Mutating a nanobody against a DUF4440 domain-containing protein

The target was a DUF4440 domain-containing protein from Bacteroidota: MKKTIYLYAFLGLFTACVQAQSNTDKKNIETGVGALYAAMVARDGAALQKLTDDKLTYGHSSGTLENKEEYIEAVLKGPFDFFSILPEDQTIAISGDVGIVRHIFVAKGTNDGKDADVRIGVMMTWQKKNNEWRLLARQAYKLM

The starting nanobody, numbered sequentially along its chain, was: EVQLVESGGGLVQAGGSLRLSCVASGIDLSKGQNAWYRQPPGNERDWVATIVESVTYYADSVKGRFTVSRDNAKNTLYLQMNSLEPEDTATYYCWDGYSRIWGQGTLVTVSS

The two are predicted to dock like this:
């Protein structure tokens, strides 16, 4: 009887810890997405380095695929100059140390000095390593 | 002329609160996303918070204590800072993503 009661109490504490960690992980990924888009608008290369995994793959809706170095170079030196990036209708699903983010990427800016608005779908994979969440993969897709 | 002017900094005891304001002239803050940065003495400028439309983001170090907001009618960005800690001591800067203009900064000193 005492061992069974301790087992149920232990399982209850474990379940509550797992749920609390999942809620914390979602909030940390939300912060990461915001920080990433803030860094993209500001062309903050140091922040982009910290927020992305070294094995990053960054896919555009055109089908172009970039590694980490290519992605950061494109943000810093590319023809798109963002004024704002808004992730609409965002969802986050946690599976262990992996987070799947989906949202509509809504951006305003210029492309070679001409006003350009962007509205595309996005899926991201974030990975927790050493208690830090970093972007591991991003794929954009066209909306119809 | 495009200008961002911060105000509301000062000396405050740990645990206290301050509200910073950033008044924009010559531009419309709603055309881009807006951010607060801070530069601690002897350190680099760090991102604090961003607002884009009604959505807000915060650095981990200030999450739950700071709130960024914008009043479009007054063309003013705000930073409400609660539960201040000595580590929050810095010059706070307003930034606009459309014009890419910085304010001149307002000093916040948090004493124990």
């Amino acid at each position: 009887m005492k061992k069974t009661i301790y087992l149920y109490a232990f399982l209850g504490l474990f379940t509550a810890c797992v749920q609390a960690q999942s809620n914390t992980d979602k909030k940390n990924i939300e912060t990461g997405v915001g920080a990433l888009y803030a860094a993209m608008v500001a062309r903050d290369g140091a922040a982009l380095q910290k927020l992305t995994d070294d094995k990053l793959t960054y896919g555009h809706s055109s089908g172009t695929l970039e590694n980490k170095e290519e992605y950061i170079e494109a943000v810093l030196k590319g023809p798109f100059d963002f004024f704002s990036i808004l992730p609409e209708d965002q969802t986050i699903a946690i599976s262990g140390d992996v987070g799947i983010v989906r949202h509509i990427f809504v951006a305003k800016g210029t492309n070679d000095g001409k006003d350009a608005d962007v509205r595309i779908g996005v899926m991201m994979t974030w990975q927790k390593k050493n208690n830090e969440w970093r972007l591991l993969a991003r794929q954009a897709y066209k909306l119809m | 002329e495009v200008q961002l002017v911060e105000s509301g900094g000062g000396l405050v005891q740990a645990g206290g609160s301050l509200r910073l304001s950033c008044v924009a002239s010559g531009i419309d803050l709603s055309k881009g996303q807006n951010a607060w940065y801070r530069q601690p003495p002897g350190n680099e400028r760090d991102w604090v918070a961003t607002i884009v439309e009604s959505v807000t983001y915060y650095a981990d170090s200030v999450k739950g204590r700071f709130t960024v907001s914008r009043d479009n009618a007054k063309n003013t960005l705000y930073l409400q800072m609660n539960s201040l800690e000595p580590e929050d001591t810095a010059t706070y800067y307003c930034w606009d993503g459309y014009s890419r203009i910085w304010g001149q900064g307002t000093l916040v000193t948090v004493s124990s």

Every structure and outcome here came from computational prediction, with nothing measured in an experiment.

The first candidate, Val52→Tyr in the nanobody's CDR2, was predicted to impair binding severely. Valine had rested against the target's Leu86. Tyrosine kept that contact and reached target Ser84, but the binder's Tyr57 lost its packing on target Pro87, suggesting that the larger ring unsettled the neighboring fit.

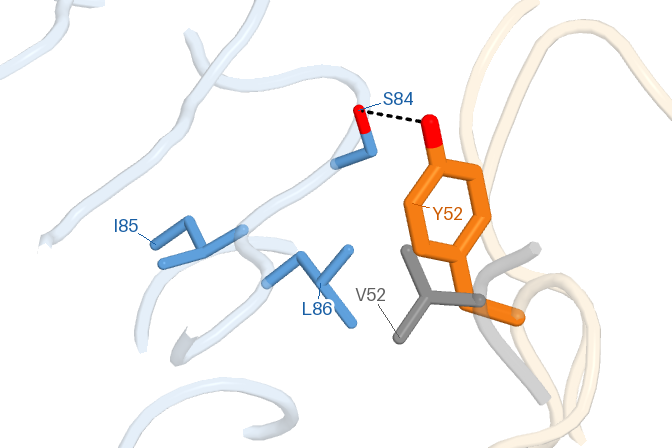
Val52→Tyr beside target Ser84, Ile85 and Leu86, with the old side chain in gray, the new one in orange and the target in blue. Here and below, any dashes link polar atoms that lie close in one sampled model; the description keeps to bonds found in a majority of the models.

With Glu53→Trp, also in CDR2, computed binding stayed about level. Glutamate had only grazed the target's Leu86, whereas tryptophan lay against both Leu86 and Lys108. The binder's Arg100 gained packing on target Arg43 but lost a hydrogen bond to the backbone of target Phe82. Gains and losses may have cancelled, and the parent sequence was kept.

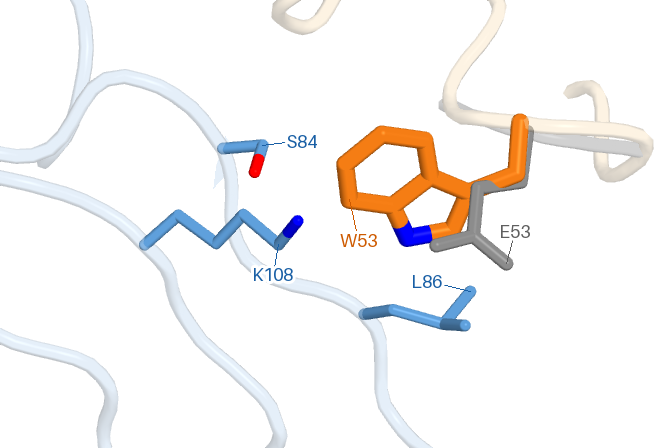
Glu53→Trp with target Ser84, Leu86 and Lys108.

Gly32→Phe, in CDR1, was expected to give a weaker binder. Glycine had made only glancing contact with the target's Phe83 and Ser84. The new ring packed against Phe83, but the binder's adjacent Gln33 lost its backbone-to-backbone hydrogen bond with that residue, possibly a poor trade.

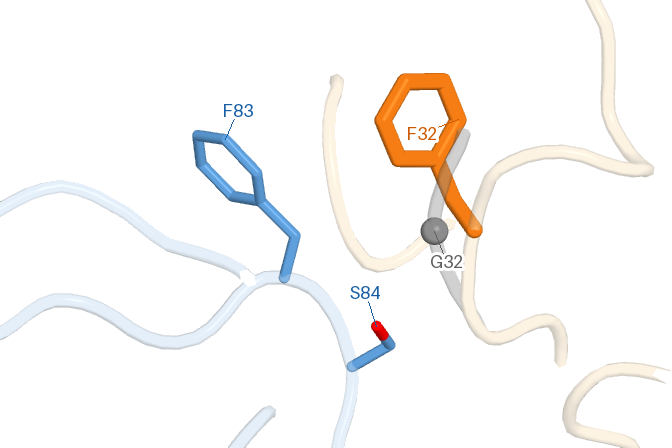
Gly32→Phe with target Phe83 and Ser84.

Gly97→Ser, in CDR3, was predicted to improve binding. Where glycine had brushed the target's Val41, Phe82 and Phe83, serine settled against Phe83 and hydrogen-bonded to its backbone. A small polar side chain seemed well suited to a backbone group available on this target strand. The candidate became the parent sequence.

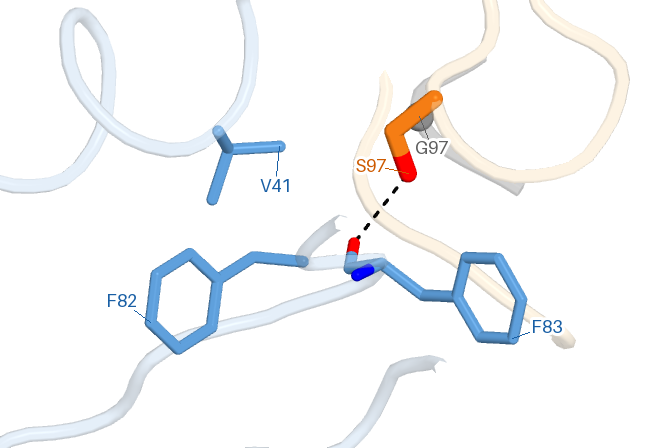
Gly97→Ser with target Val41, Phe82 and Phe83.

Ser54→Thr left predicted binding essentially unchanged. Neither residue made lasting contact with the target from this CDR2 position, so the extra methyl group apparently had nothing to engage. The mutation was not kept.

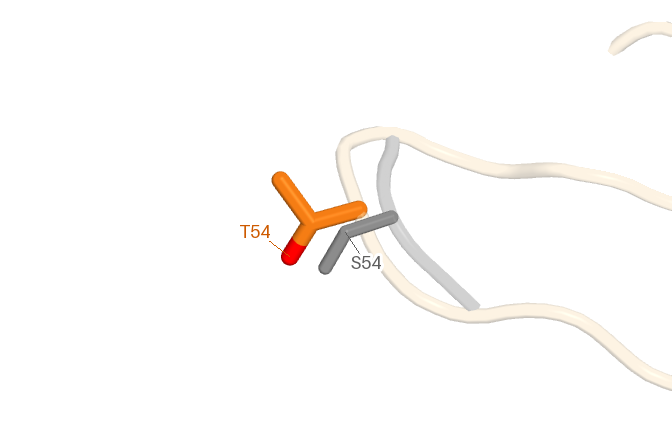
Ser54→Thr, with no target residue close enough to be drawn.

Computed binding fell sharply with Arg100→Asn in CDR3. Arginine had formed a salt bridge with the target's Asp81 and hydrogen bonds to the backbone of Val41 and Phe82, despite the like charge of target Arg43 nearby. The variant could not be placed reliably on the target, so its contacts were unknown. Short, neutral asparagine probably lacked both the reach and the charge for this job.

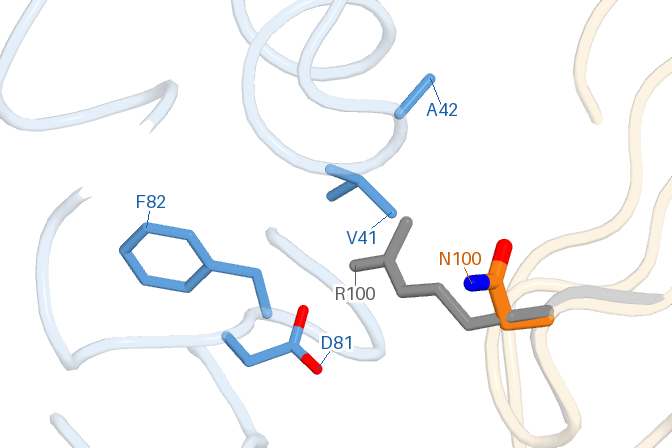
Arg100→Asn, laid onto the earlier design's pose, with target Val41, Ala42, Asp81 and Phe82.

The candidate carrying Tyr58→Ser in CDR2 was expected to be a stronger binder. Both tyrosine and serine merely skimmed the target's Thr31, so the contacts did not explain the gain, although an indirect effect on the loop's shape was possible. Ser58 joined Ser97 in the parent sequence.

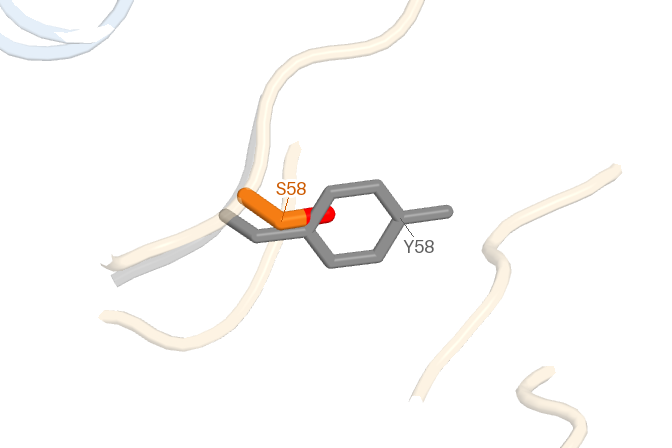
Tyr58→Ser, with no target residue near enough to be shown.

Gly32→Tyr lowered computed binding. Like phenylalanine before it, tyrosine turned a faint contact with the target's Phe83 into real packing. This time the binder's Gln33 kept its backbone hydrogen bond, so loss of that bond could not be the whole explanation at this position.

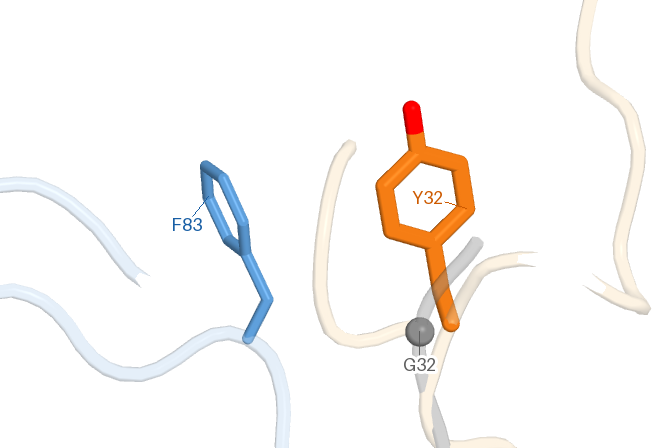
Gly32→Tyr with target Phe83.

Gly32→Ser was also predicted to impair binding. Serine made no persistent contact with the target, and the backbone bond between binder Gln33 and target Phe83 disappeared. Since a small side chain had now fallen short alongside the large ones, the loop may have depended on glycine's unusual backbone freedom.

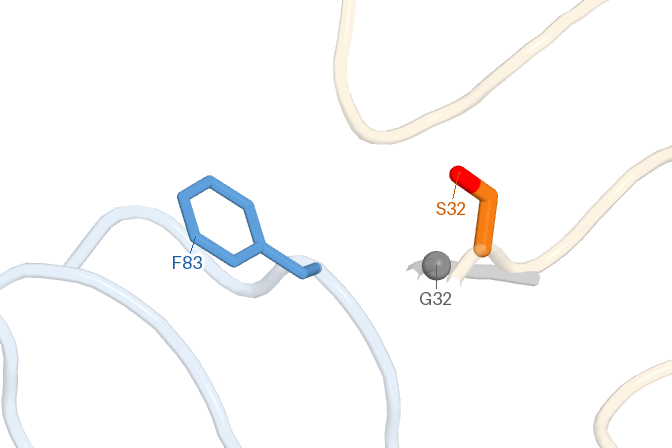
Gly32→Ser with target Phe83.

Ser97→Gly, a reversal of the earlier CDR3 mutation, sent computed binding down. The packing and hydrogen bond with the target's Phe83 gave way to light contact with Val41, Phe82 and Phe83. This supported the view that serine's side chain was useful in itself, and Ser97 stayed.

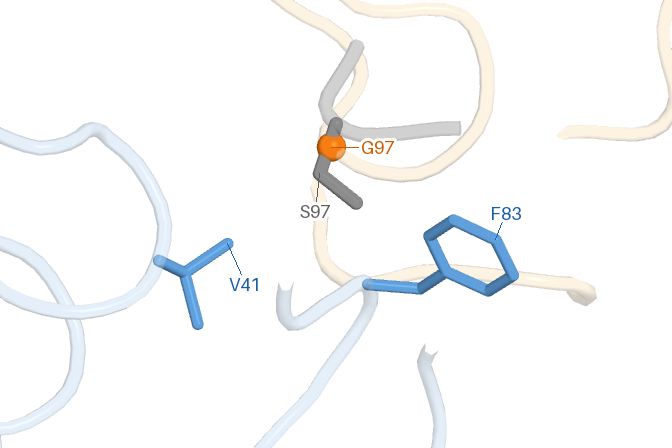
Ser97→Gly with target Val41 and Phe83.

Ser97→Pro was expected to make a much weaker binder. Proline packed against the target's Val41 and Phe83, but the hydrogen bond to the Phe83 backbone was gone. Proline has neither a hydroxyl nor a backbone NH to donate, and its rigid ring may also have distorted CDR3.

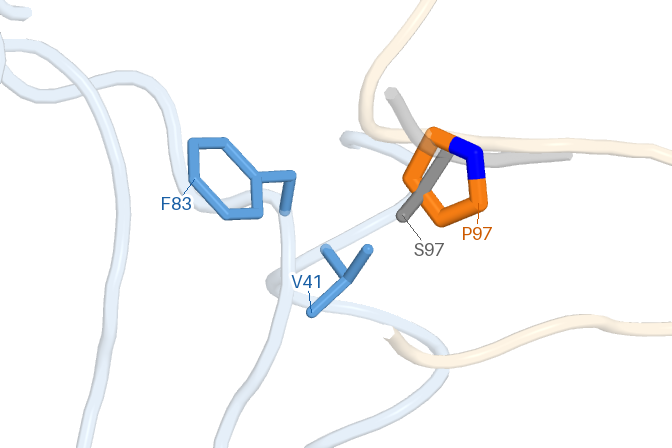
Ser97→Pro with target Val41 and Phe83.

Predicted binding also dropped steeply with Ser97→Ile, and no dependable bound arrangement emerged. Isoleucine is branched and nonpolar, so it could not reproduce a hydroxyl's hydrogen bond to the target's Phe83 backbone, and it may have been too bulky for the space. Of the residues tried here, only serine combined small size with a polar tip.

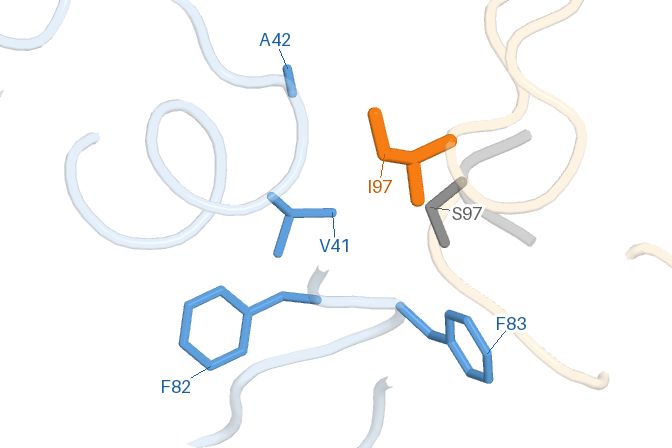
Ser97→Ile with target Val41, Ala42, Phe82 and Phe83.

Trp95→Glu, in CDR3, was predicted to impair binding greatly. Tryptophan had covered Val41 and Ala42, a nonpolar patch on a target helix. With glutamate, the nanobody's position on the target became uncertain. Replacing a broad ring with a charged group likely removed hydrophobic packing and made the site costly to bury.

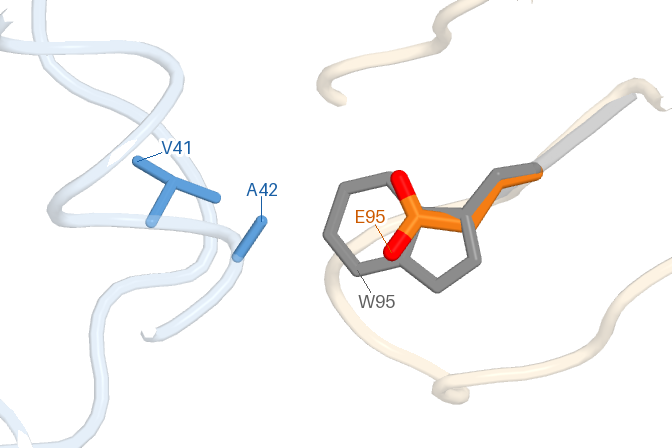
Trp95→Glu, laid onto the earlier design's pose, with target Val41 and Ala42.

Computed binding went up with Ala59→Trp in CDR2. Alanine had made no sustained contact, while tryptophan spread across the target's helical residues Thr31, Gly32, Ala35 and Leu51. Small residues such as glycine and alanine leave room for a flat ring to lie close to a helix. That packing apparently outweighed the loss of a hydrogen bond from binder Lys63 to target Thr31, and Trp59 entered the parent sequence.

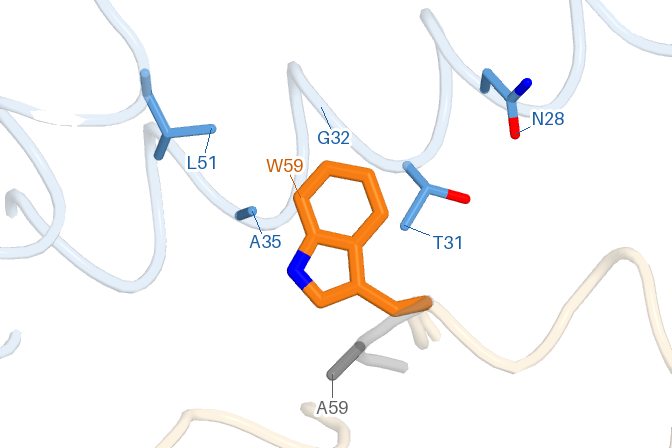
Ala59→Trp with target Asn28, Thr31, Gly32, Ala35 and Leu51.

Ser58→Ala was expected to yield a weaker binder. Alanine, like serine, only grazed the target's Thr31. The binder's Lys63 regained its hydrogen bond to Thr31, but Trp59 lost its packing on target Gly32. Serine may have helped set the local loop shape, though the contacts left its advantage over both tyrosine and alanine unclear. Ser58 was retained.

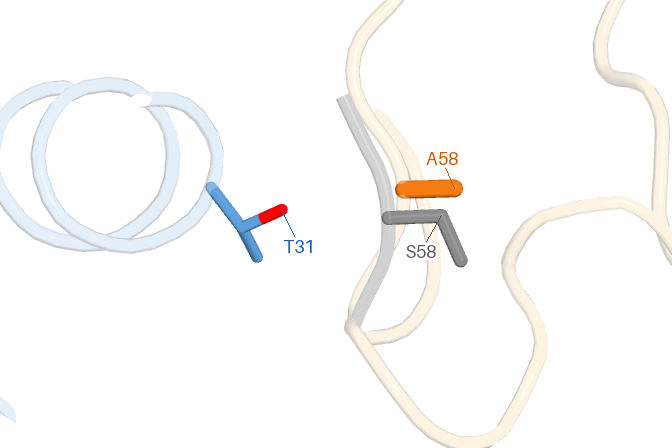
Ser58→Ala with target Thr31.

Tyr57→Arg, in CDR2, caused a large drop in computed binding. Tyrosine had lain against the target's Gly34 and Pro87. Arginine instead packed on Leu86 and Pro87 and hydrogen-bonded to the Pro87 backbone. Meanwhile, binder Val55 lost target Leu86, and binder Trp59 shifted from target Thr31 and Gly32 toward Gly34 and Pro87. The tyrosine ring seemed to have kept CDR2 seated across helix and strand, and it stayed in the parent sequence.

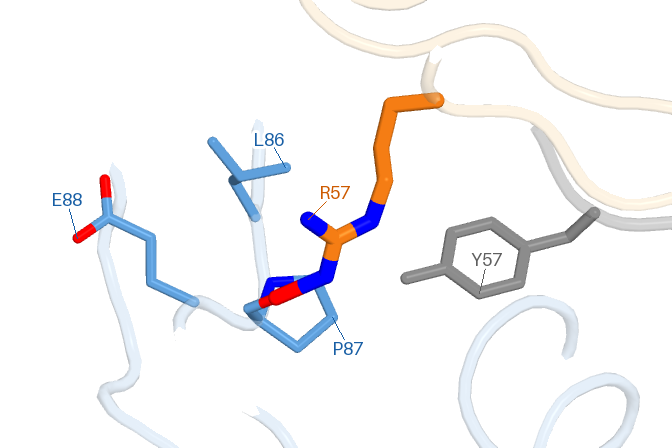
Tyr57→Arg, with the old binder laid onto the new pose, beside target Leu86, Pro87 and Glu88.

The best design carried Tyr58→Ser/Ala59→Trp/Gly97→Ser. It was expected to be a much stronger binder than the starting nanobody, and its interface was modelled with confidence.

Its sequence was: EVQLVESGGGLVQAGGSLRLSCVASGIDLSKGQNAWYRQPPGNERDWVATIVESVTYSWDSVKGRFTVSRDNAKNTLYLQMNSLEPEDTATYYCWDSYSRIWGQGTLVTVSS

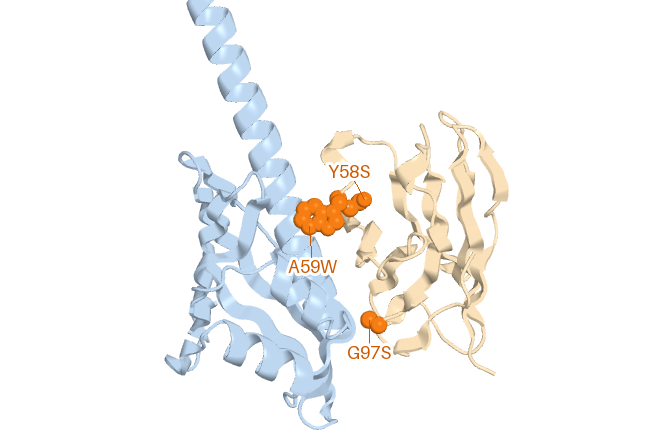
The whole final complex, with the target in pale blue, the binder in pale orange and the side chains that differ from the start as orange spheres.

On the target's helical surface, the predictions favored aromatic side chains. The binder's Trp95 covered Val41 and Ala42, Trp59 lay over Thr31, Gly32, Ala35 and Leu51, and Tyr57 spanned Gly34 and the strand residue Pro87. Framework Trp47 added packing on target Thr31, Ala35 and Ala38, though it was never varied.

Along the target's strand, they favored well-placed polar groups and compact side chains: a small hydrogen-bonding serine at binder position 97 for the Phe83 backbone, a long, positive arginine at 100 for Asp81, and valine over tyrosine at 52 beside Leu86. The binder's Gln33 also bonded to the backbone of target Phe83 and Ile85, while its Val55 and Tyr98 packed on Leu86 and Phe83, respectively, although none of these binder residues was tested. Glycine at binder position 32 and serine at 58 were preferred despite making little contact.

The predictions argued against putting charged residues in place of the binder's rings at 57 and 95, removing the arginine at 100, placing proline or isoleucine at 97, and adding a side chain at 32. Extra bulk helped computed binding over the open helical patch, but brought no gain beside the strand.